# Side-chain swaps in a nanobody against a bacterial XRE family antitoxin

Target, a bacterial XRE family antitoxin: MTIELSHYDPADFLDSPETMAAYLNATIEDSEGDVGAIANALGAIARAKGMTGIAEEAGLGRQSLYKALSPEGNPTLETVYKVARVLGLRLSVEAA

Starting nanobody, numbered sequentially along the chain: EVQLVESGGGLVQPGGSLRLSCAASGSIGSFNLMAWYRQAPGKGRELVAGISSRGRTTYADSVKGRFTISRDNAKNTLYLQMNSLRPEDTAVYYCAFFRPERSTGDIAGYWGQGTLVTVSS

This is the structural model for those sequences.
Amino acid sequence: MTIELSHYDPADFLDSPETMAAYLNATIEDSEGDVGAIANALGAIARAKGMTGIAEEAGLGRQSLYKALSPEGNPTLETVYKVARVLGLRLSVEAA
Amino acid sequence: EVQLVESGGGLVQPGGSLRLSCAASGSIGSFNLMAWYRQAPGKGRELVAGISSRGRTTYADSVKGRFTISRDNAKNTLYLQMNSLRPEDTAVYYCAFFRPERSTGDIAGYWGQGTLVTVSS
């Protein structure tokens, strides 16, 4: 019988850029071009880290950012780039 | 509720091998990312390896070529084969599973209690 739940606060593991990158890359590779899945994965990280602060640093409207980074979102490449930069991530490509 | 249990830790000499397992119970569904972390005494927790639901992997530079991550999606079980172990691999190893929470899309993360790996001559 477990006394403590195995669930943890995402912020504890999302302290590291390595974990954020691993989760995003896993989602991108699994999505096969599903922009909504990619947008939501970035949005989930941003919500856990503090969407208001990220929007301010990125120079974006908070409500617009919530919408763009939702499962139904289709963010501009500029939005994705700016948010990634604020999170300490760098966009790159690899040969398939 | 998802519960993760690690096993396979122990004491091993340098150059030896261990195989870690992490089994999920109480879970229905799949996980976008399954990963191993480790924490050595007095140090922060670091990502060792991760694997997506489609089997794509990532590794910390320090373990590339020596460690192999794998997962069994049907059993929601995660493995880490650790070969050519070194004293600096000594740490508590934790598995963690991540997926979007269905209603919000926020990241739900689950982790185990850890299993100790000691590499010592």

All structures and outcomes below are computed predictions, not measurements of binding.

## 1. Positions 98 and 109

Swapping CDR3 Phe98 to Leu and Gly109 to Ala was predicted to be very harmful. Phe98 had rested against target Phe13 and Tyr23, whereas leucine reached only Tyr23. Ala109 picked up Phe13, but framework Leu47 lost target Glu18. Neither swap could be blamed individually, and the starting design remained the parent sequence.

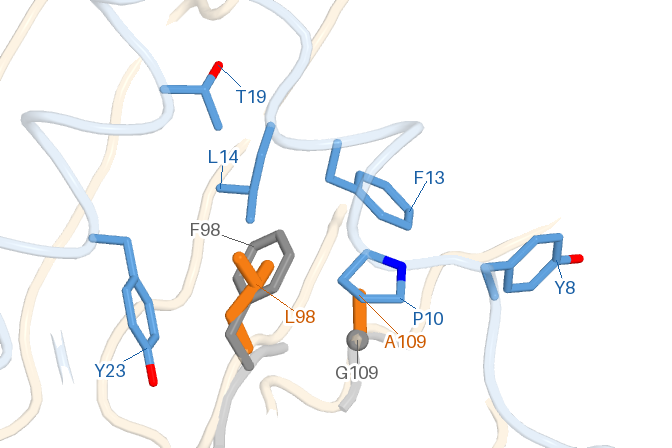
Phe98 to Leu and Gly109 to Ala near target Phe13 and Tyr23, with old side chains gray, new ones orange and target residues blue. Each close-up shows one of several predicted models, with close polar atoms joined by dashes; the discussion ignores those that don't recur across predictions.

## 2. Positions 32, 100 and 109

With Asn32 to Arg in CDR1, plus Pro100 to Gln and Gly109 to Ala in CDR3, the modelled interaction got stronger. Asn32 had only grazed the target. The longer, positive arginine lay against target Tyr23, Ala26 and Thr27, hydrogen-bonded to Thr27 and formed a salt bridge with Asp30. Gln100 hydrogen-bonded to the side chain and backbone of target Asn40, which proline could not do, while Ala109 stayed peripheral. The new polar contacts plausibly drove the gain, and this candidate became the parent sequence.

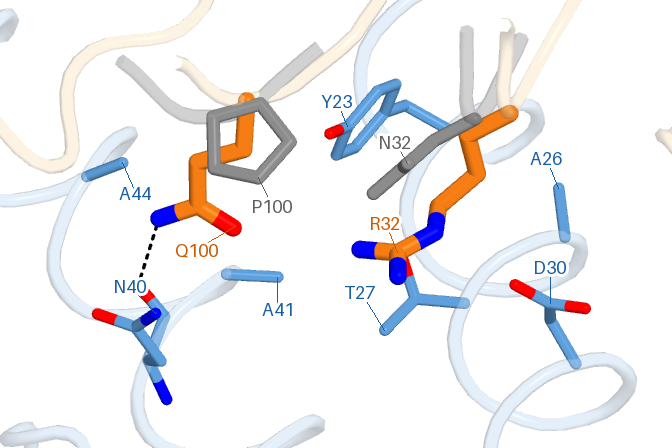
Asn32 to Arg and Pro100 to Gln near target Tyr23, Thr27, Asp30 and Asn40.

## 3. Positions 100 and 107

Gln100 to Lys with Ile107 to Leu, both in CDR3, was predicted to be harmful. Lysine, lacking glutamine's amide, lost both hydrogen bonds to target Asn40. Leucine kept target Tyr23 but traded Phe13, Ala44 and Ile45 for Pro10 and Leu14, suggesting that side-chain branching mattered here.

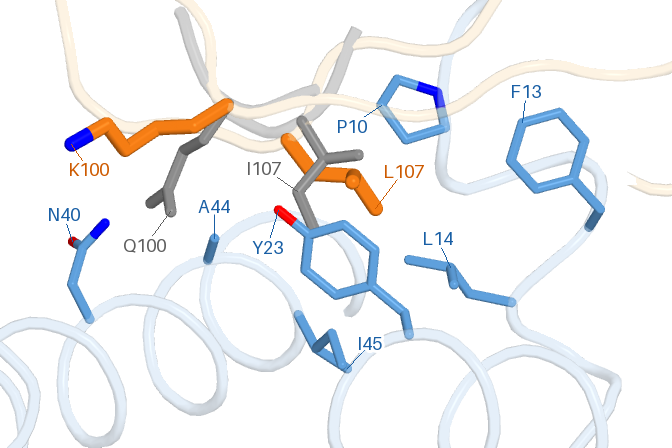
Gln100 to Lys and Ile107 to Leu near target Leu14, Asn40, Ala44 and Ile45.

## 4. Positions 98 and 99

The modelled interaction got weaker with CDR3 Phe98 to Met and Arg99 to Lys. Methionine retained target Tyr23 but lost Phe13, while both residues at 99 merely brushed Tyr23. The lost hydrophobic contact was a possible cause.

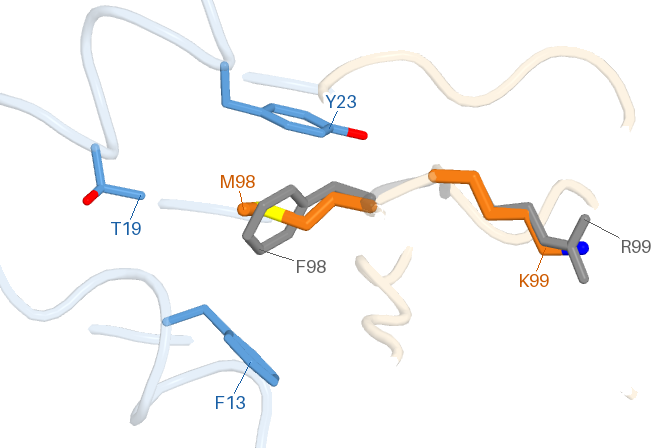
Phe98 to Met and Arg99 to Lys near target Phe13, Thr19 and Tyr23.

## 5. Positions 54 and 109

Arg54 to Lys in CDR2 with Ala109 to Gly in CDR3 was predicted to be harmless, leaving the parent sequence in place. Lysine kept the salt bridge to target Glu32 but lost arginine's salt bridge and backbone hydrogen bond to Asp30. Position 109 remained marginal. A positive charge beside this acidic patch apparently sufficed.

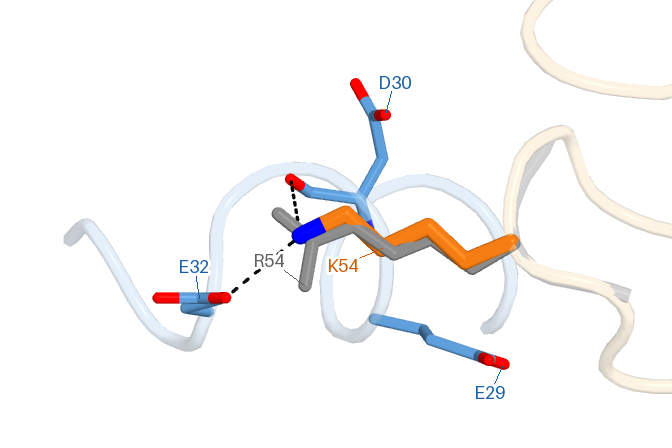
Arg54 to Lys near target Glu29, Asp30 and Glu32.

## 6. Positions 32 and 100

Combining Arg32 to Asn with Gln100 to Leu made the modelled interaction much weaker. Asparagine offered only a hydrogen bond to target Asp30, in place of arginine's salt bridge and contacts along the helix. Leucine touched target Asn40 and Ala41, but its nonpolar side chain could not replace glutamine's hydrogen bonds.

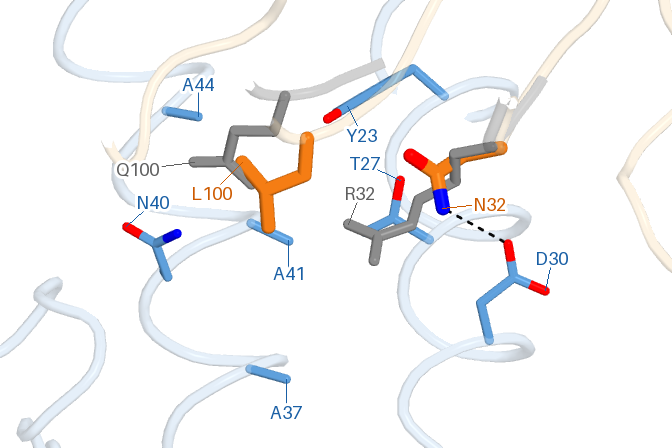
Arg32 to Asn and Gln100 to Leu near target Thr27, Asp30, Asn40 and Ala41.

## 7. Positions 32, 107 and 110

Arg32 to Asn, together with CDR3 Ile107 to Tyr and Tyr110 to Phe, was predicted to be strongly harmful. Asn32 again made just a hydrogen bond to target Asp30. The bulkier Tyr107 reached target Leu14 and hydrogen-bonded to the Pro10 backbone, but gave up Phe13 and Ile45. Phe110 lost tyrosine's contact with target His7. Any of these losses could have contributed.

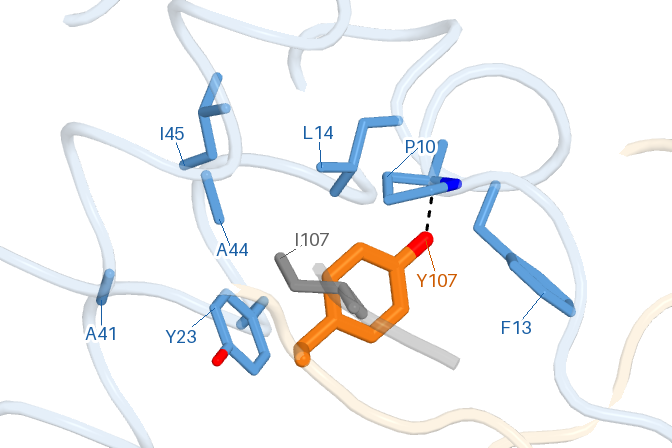
Ile107 to Tyr near target Pro10, Phe13, Leu14 and Ile45.

## 8. Positions 33 and 106

Leu33 to Asn in CDR1 with Asp106 to Ser in CDR3 was predicted to be very harmful, and no reliable binding pose emerged. In the parent sequence, Leu33 sat against target Ala22 and Tyr23, and Asp106 paired with target Arg47. Making the first polar and the second uncharged probably undermined those contacts.

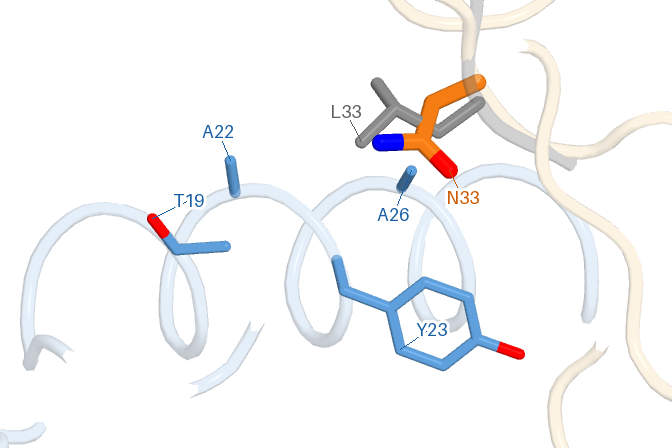
Leu33 to Asn near target Ala22, Tyr23 and Ala26.

## 9. Positions 52, 98 and 108

The modelled interaction got far weaker with CDR2 Ser52 to Ala plus CDR3 Phe98 to Gly and Ala108 to Pro. The pose was too uncertain to assign new contacts. Alanine lacked the hydroxyl for Ser52's hydrogen bond to target Glu29, and glycine had no side chain to cover target Phe13 and Tyr23. Ala108 had only skimmed target His7, though proline may have constrained the loop.

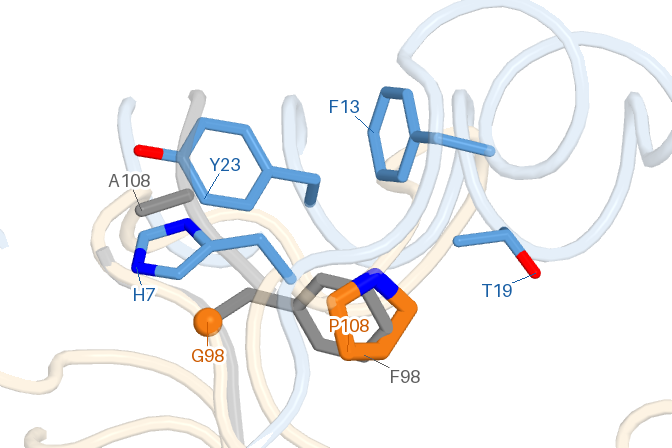
Phe98 to Gly and Ala108 to Pro, overlaid on the parent's pose near target His7, Phe13 and Tyr23.

## 10. Positions 32, 33 and 99

Arg32 to Ser, Leu33 to Phe and Arg99 to Lys were together predicted to be very harmful. The short serine hardly reached the target helix, losing the bonds to Thr27 and Asp30. Phe33 added target Ala26 to leucine's contacts, and position 99 stayed peripheral, making the lost arginine at 32 a likely contributor.

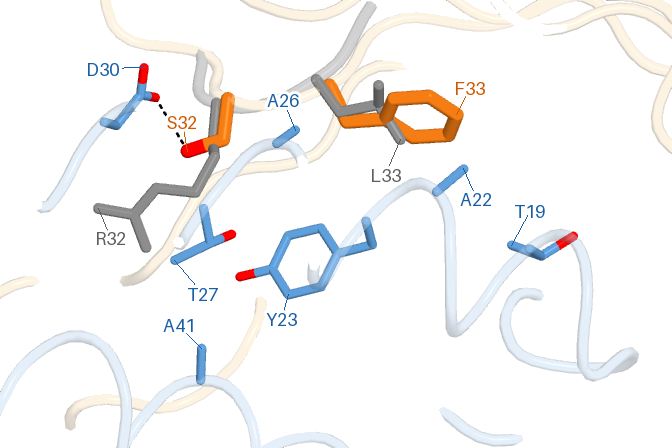
Arg32 to Ser and Leu33 to Phe near target Ala22, Tyr23, Ala26 and Asp30.

## 11. Positions 32 and 58

With Arg32 to Tyr and CDR2 Thr58 to Asn, the modelled interaction got much weaker and no dependable pose was found. Thr58 had scarcely met target Ala22, so the likelier cause was tyrosine, a rigid, neutral residue unable to form a salt bridge with target Asp30.

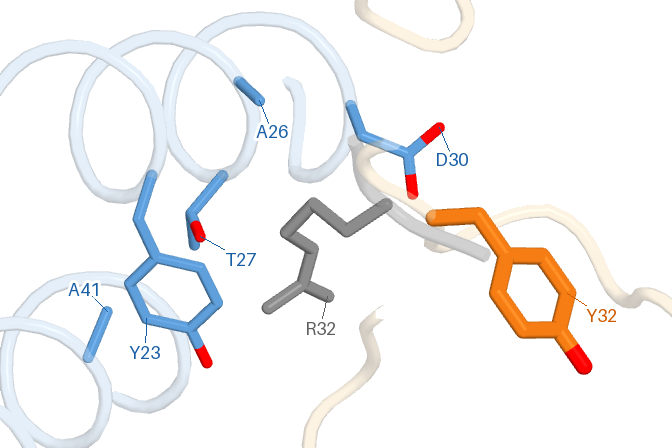
Arg32 to Tyr near target Tyr23, Thr27 and Asp30.

## 12. Positions 32 and 53

Arg32 to Leu with CDR2 Ser53 to Pro was predicted to be harmful. Leucine touched target Tyr23 and Asp30 without polar bonds, and proline lost serine's hydrogen bond to Asp30. Binder Arg54 also lost its salt bridge there, so this acidic residue was probably left short of partners.

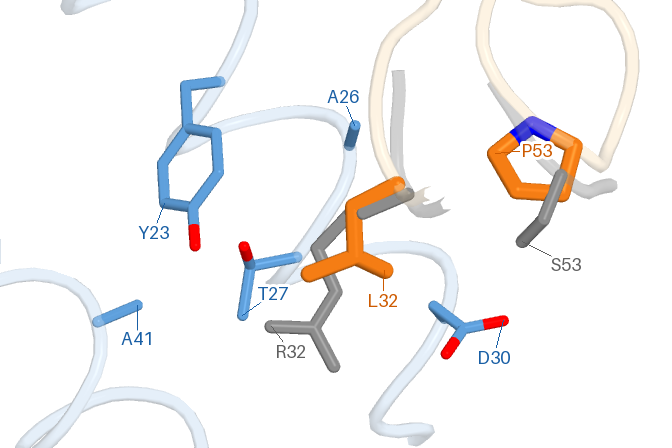
Arg32 to Leu and Ser53 to Pro near target Tyr23, Thr27 and Asp30.

## 13. Positions 53 and 108

Ser53 to Lys with Ala108 to Val was predicted to be helpful, and both swaps entered the parent sequence. The contacts did not explain the gain. Lysine lost serine's hydrogen bond and only grazed target Asp30, binder Arg54 lost its bridge to that residue, and Val108 made no persistent contact. Extra positive charge near the acidic patch may have helped.

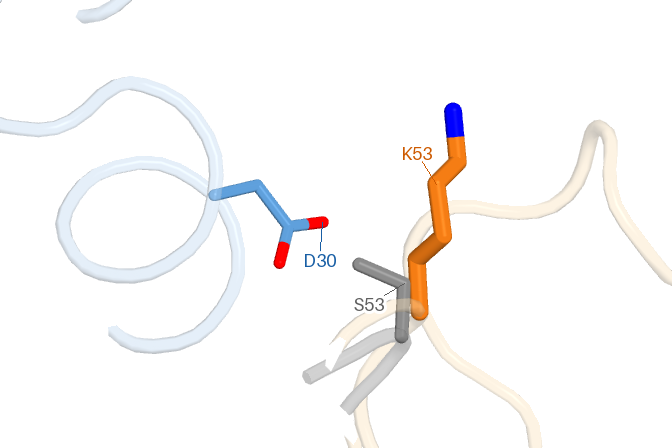
Ser53 to Lys beside target Asp30.

## 14. Positions 32, 53 and 56

The modelled interaction got weaker with Arg32 to Ala plus CDR2 Lys53 to His and Arg56 to Asn. Ala32 retained only target Tyr23. The His53 backbone and Asn56 gained hydrogen bonds to target Asp30, but the salt bridges from 32 to Asp30 and from 56 to target Glu94 disappeared. Neutral bonds apparently could not make up for the lost charges.

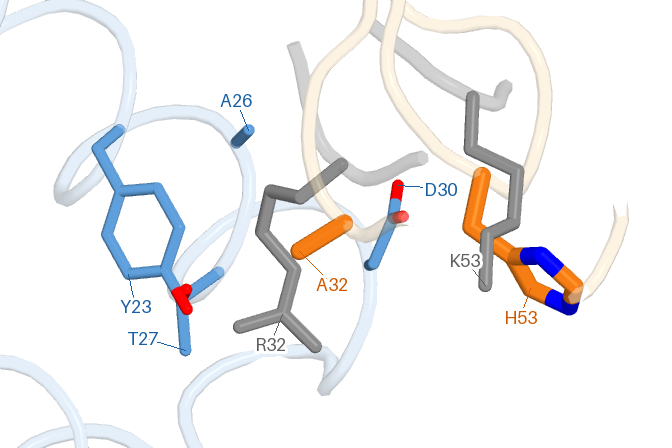
Arg32 to Ala and Lys53 to His near target Tyr23, Thr27 and Asp30.

## 15. Positions 32 and 107

Pairing Arg32 to Leu with Ile107 to Phe was predicted to be harmful. Leu32 again lacked the bonds to target Thr27 and Asp30. Phe107 kept target Tyr23 and Ala44 and gained Pro10 and Leu14 but, like leucine and tyrosine before it, lost Ile45.

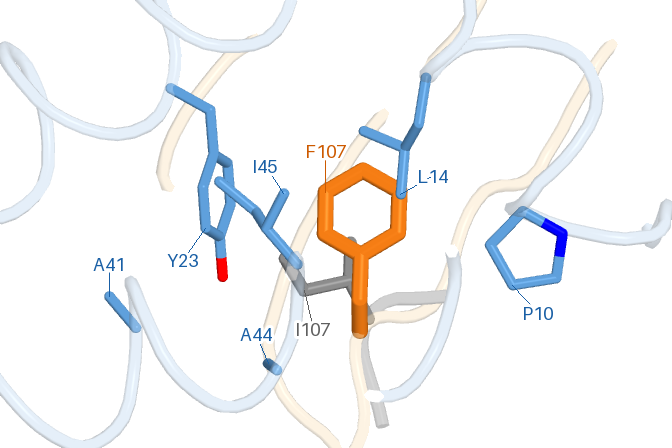
Ile107 to Phe near target Pro10, Leu14, Ala44 and Ile45.

## 16. Positions 98 and 102

With CDR3 Phe98 to Leu and Arg102 to Pro, the modelled interaction got stronger, and both swaps were kept. Leu98 lost target Thr19 but, unlike in candidate 1, held both Phe13 and Tyr23. Neither residue at 102 made lasting contact. Framework Gln39 and Pro41 newly engaged the target's N-terminal stretch at Ile3, Leu5 and Ser6. Proline may have reshaped CDR3, although neither swap was tested alone.

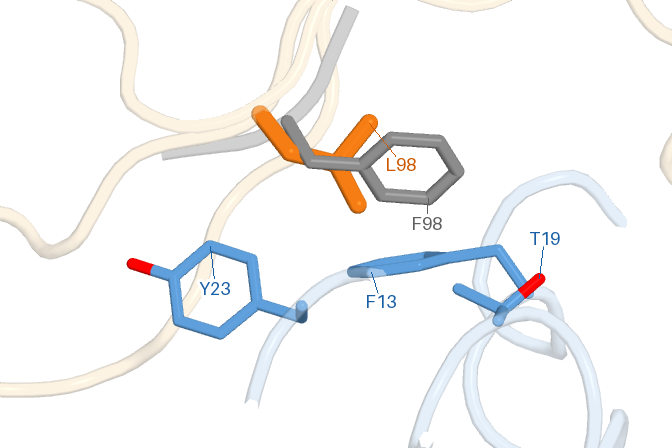
Phe98 to Leu near target Phe13, Thr19 and Tyr23.

## Final design and target preferences

Candidate 16 was the best overall, with a confidently modelled interface and a much stronger predicted interaction than the start. It carried the swaps from candidates 2, 13 and 16.

Final sequence: EVQLVESGGGLVQPGGSLRLSCAASGSIGSFRLMAWYRQAPGKGRELVAGISKRGRTTYADSVKGRFTISRDNAKNTLYLQMNSLRPEDTAVYYCAFLRQEPSTGDIVAYWGQGTLVTVSS

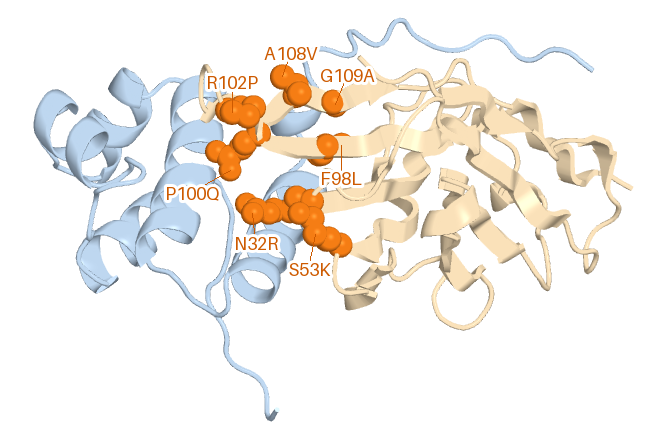
The final complex, with the target pale blue, the nanobody pale orange and side chains that differ from the start as orange spheres.

The predictions favored a hydrophobic center flanked by matched polar contacts, although swaps always came in groups, so single-position preferences are inferences. At the center, binder Leu33 covered target Ala22 and Tyr23, Leu or Phe at 98 did best when touching both Phe13 and Tyr23, and Ile107 reached Ala44 and Ile45.

On the flanks, the target's acidic Asp30, Glu32 and Glu94 suited Arg32, Arg or Lys at 54, and Arg56, respectively. Binder Ser52 hydrogen-bonded to target Glu29, Gln100 supplied an amide for target Asn40, and Asp106 countered target Arg47.

The predictions argued above all against replacing Arg32, since every candidate that did so fared worse. They also disfavored candidates with Leu or an aromatic residue at 107, Lys or Leu at 100, Met or Gly at 98, or a polar residue at 33 combined with loss of the charge at 106.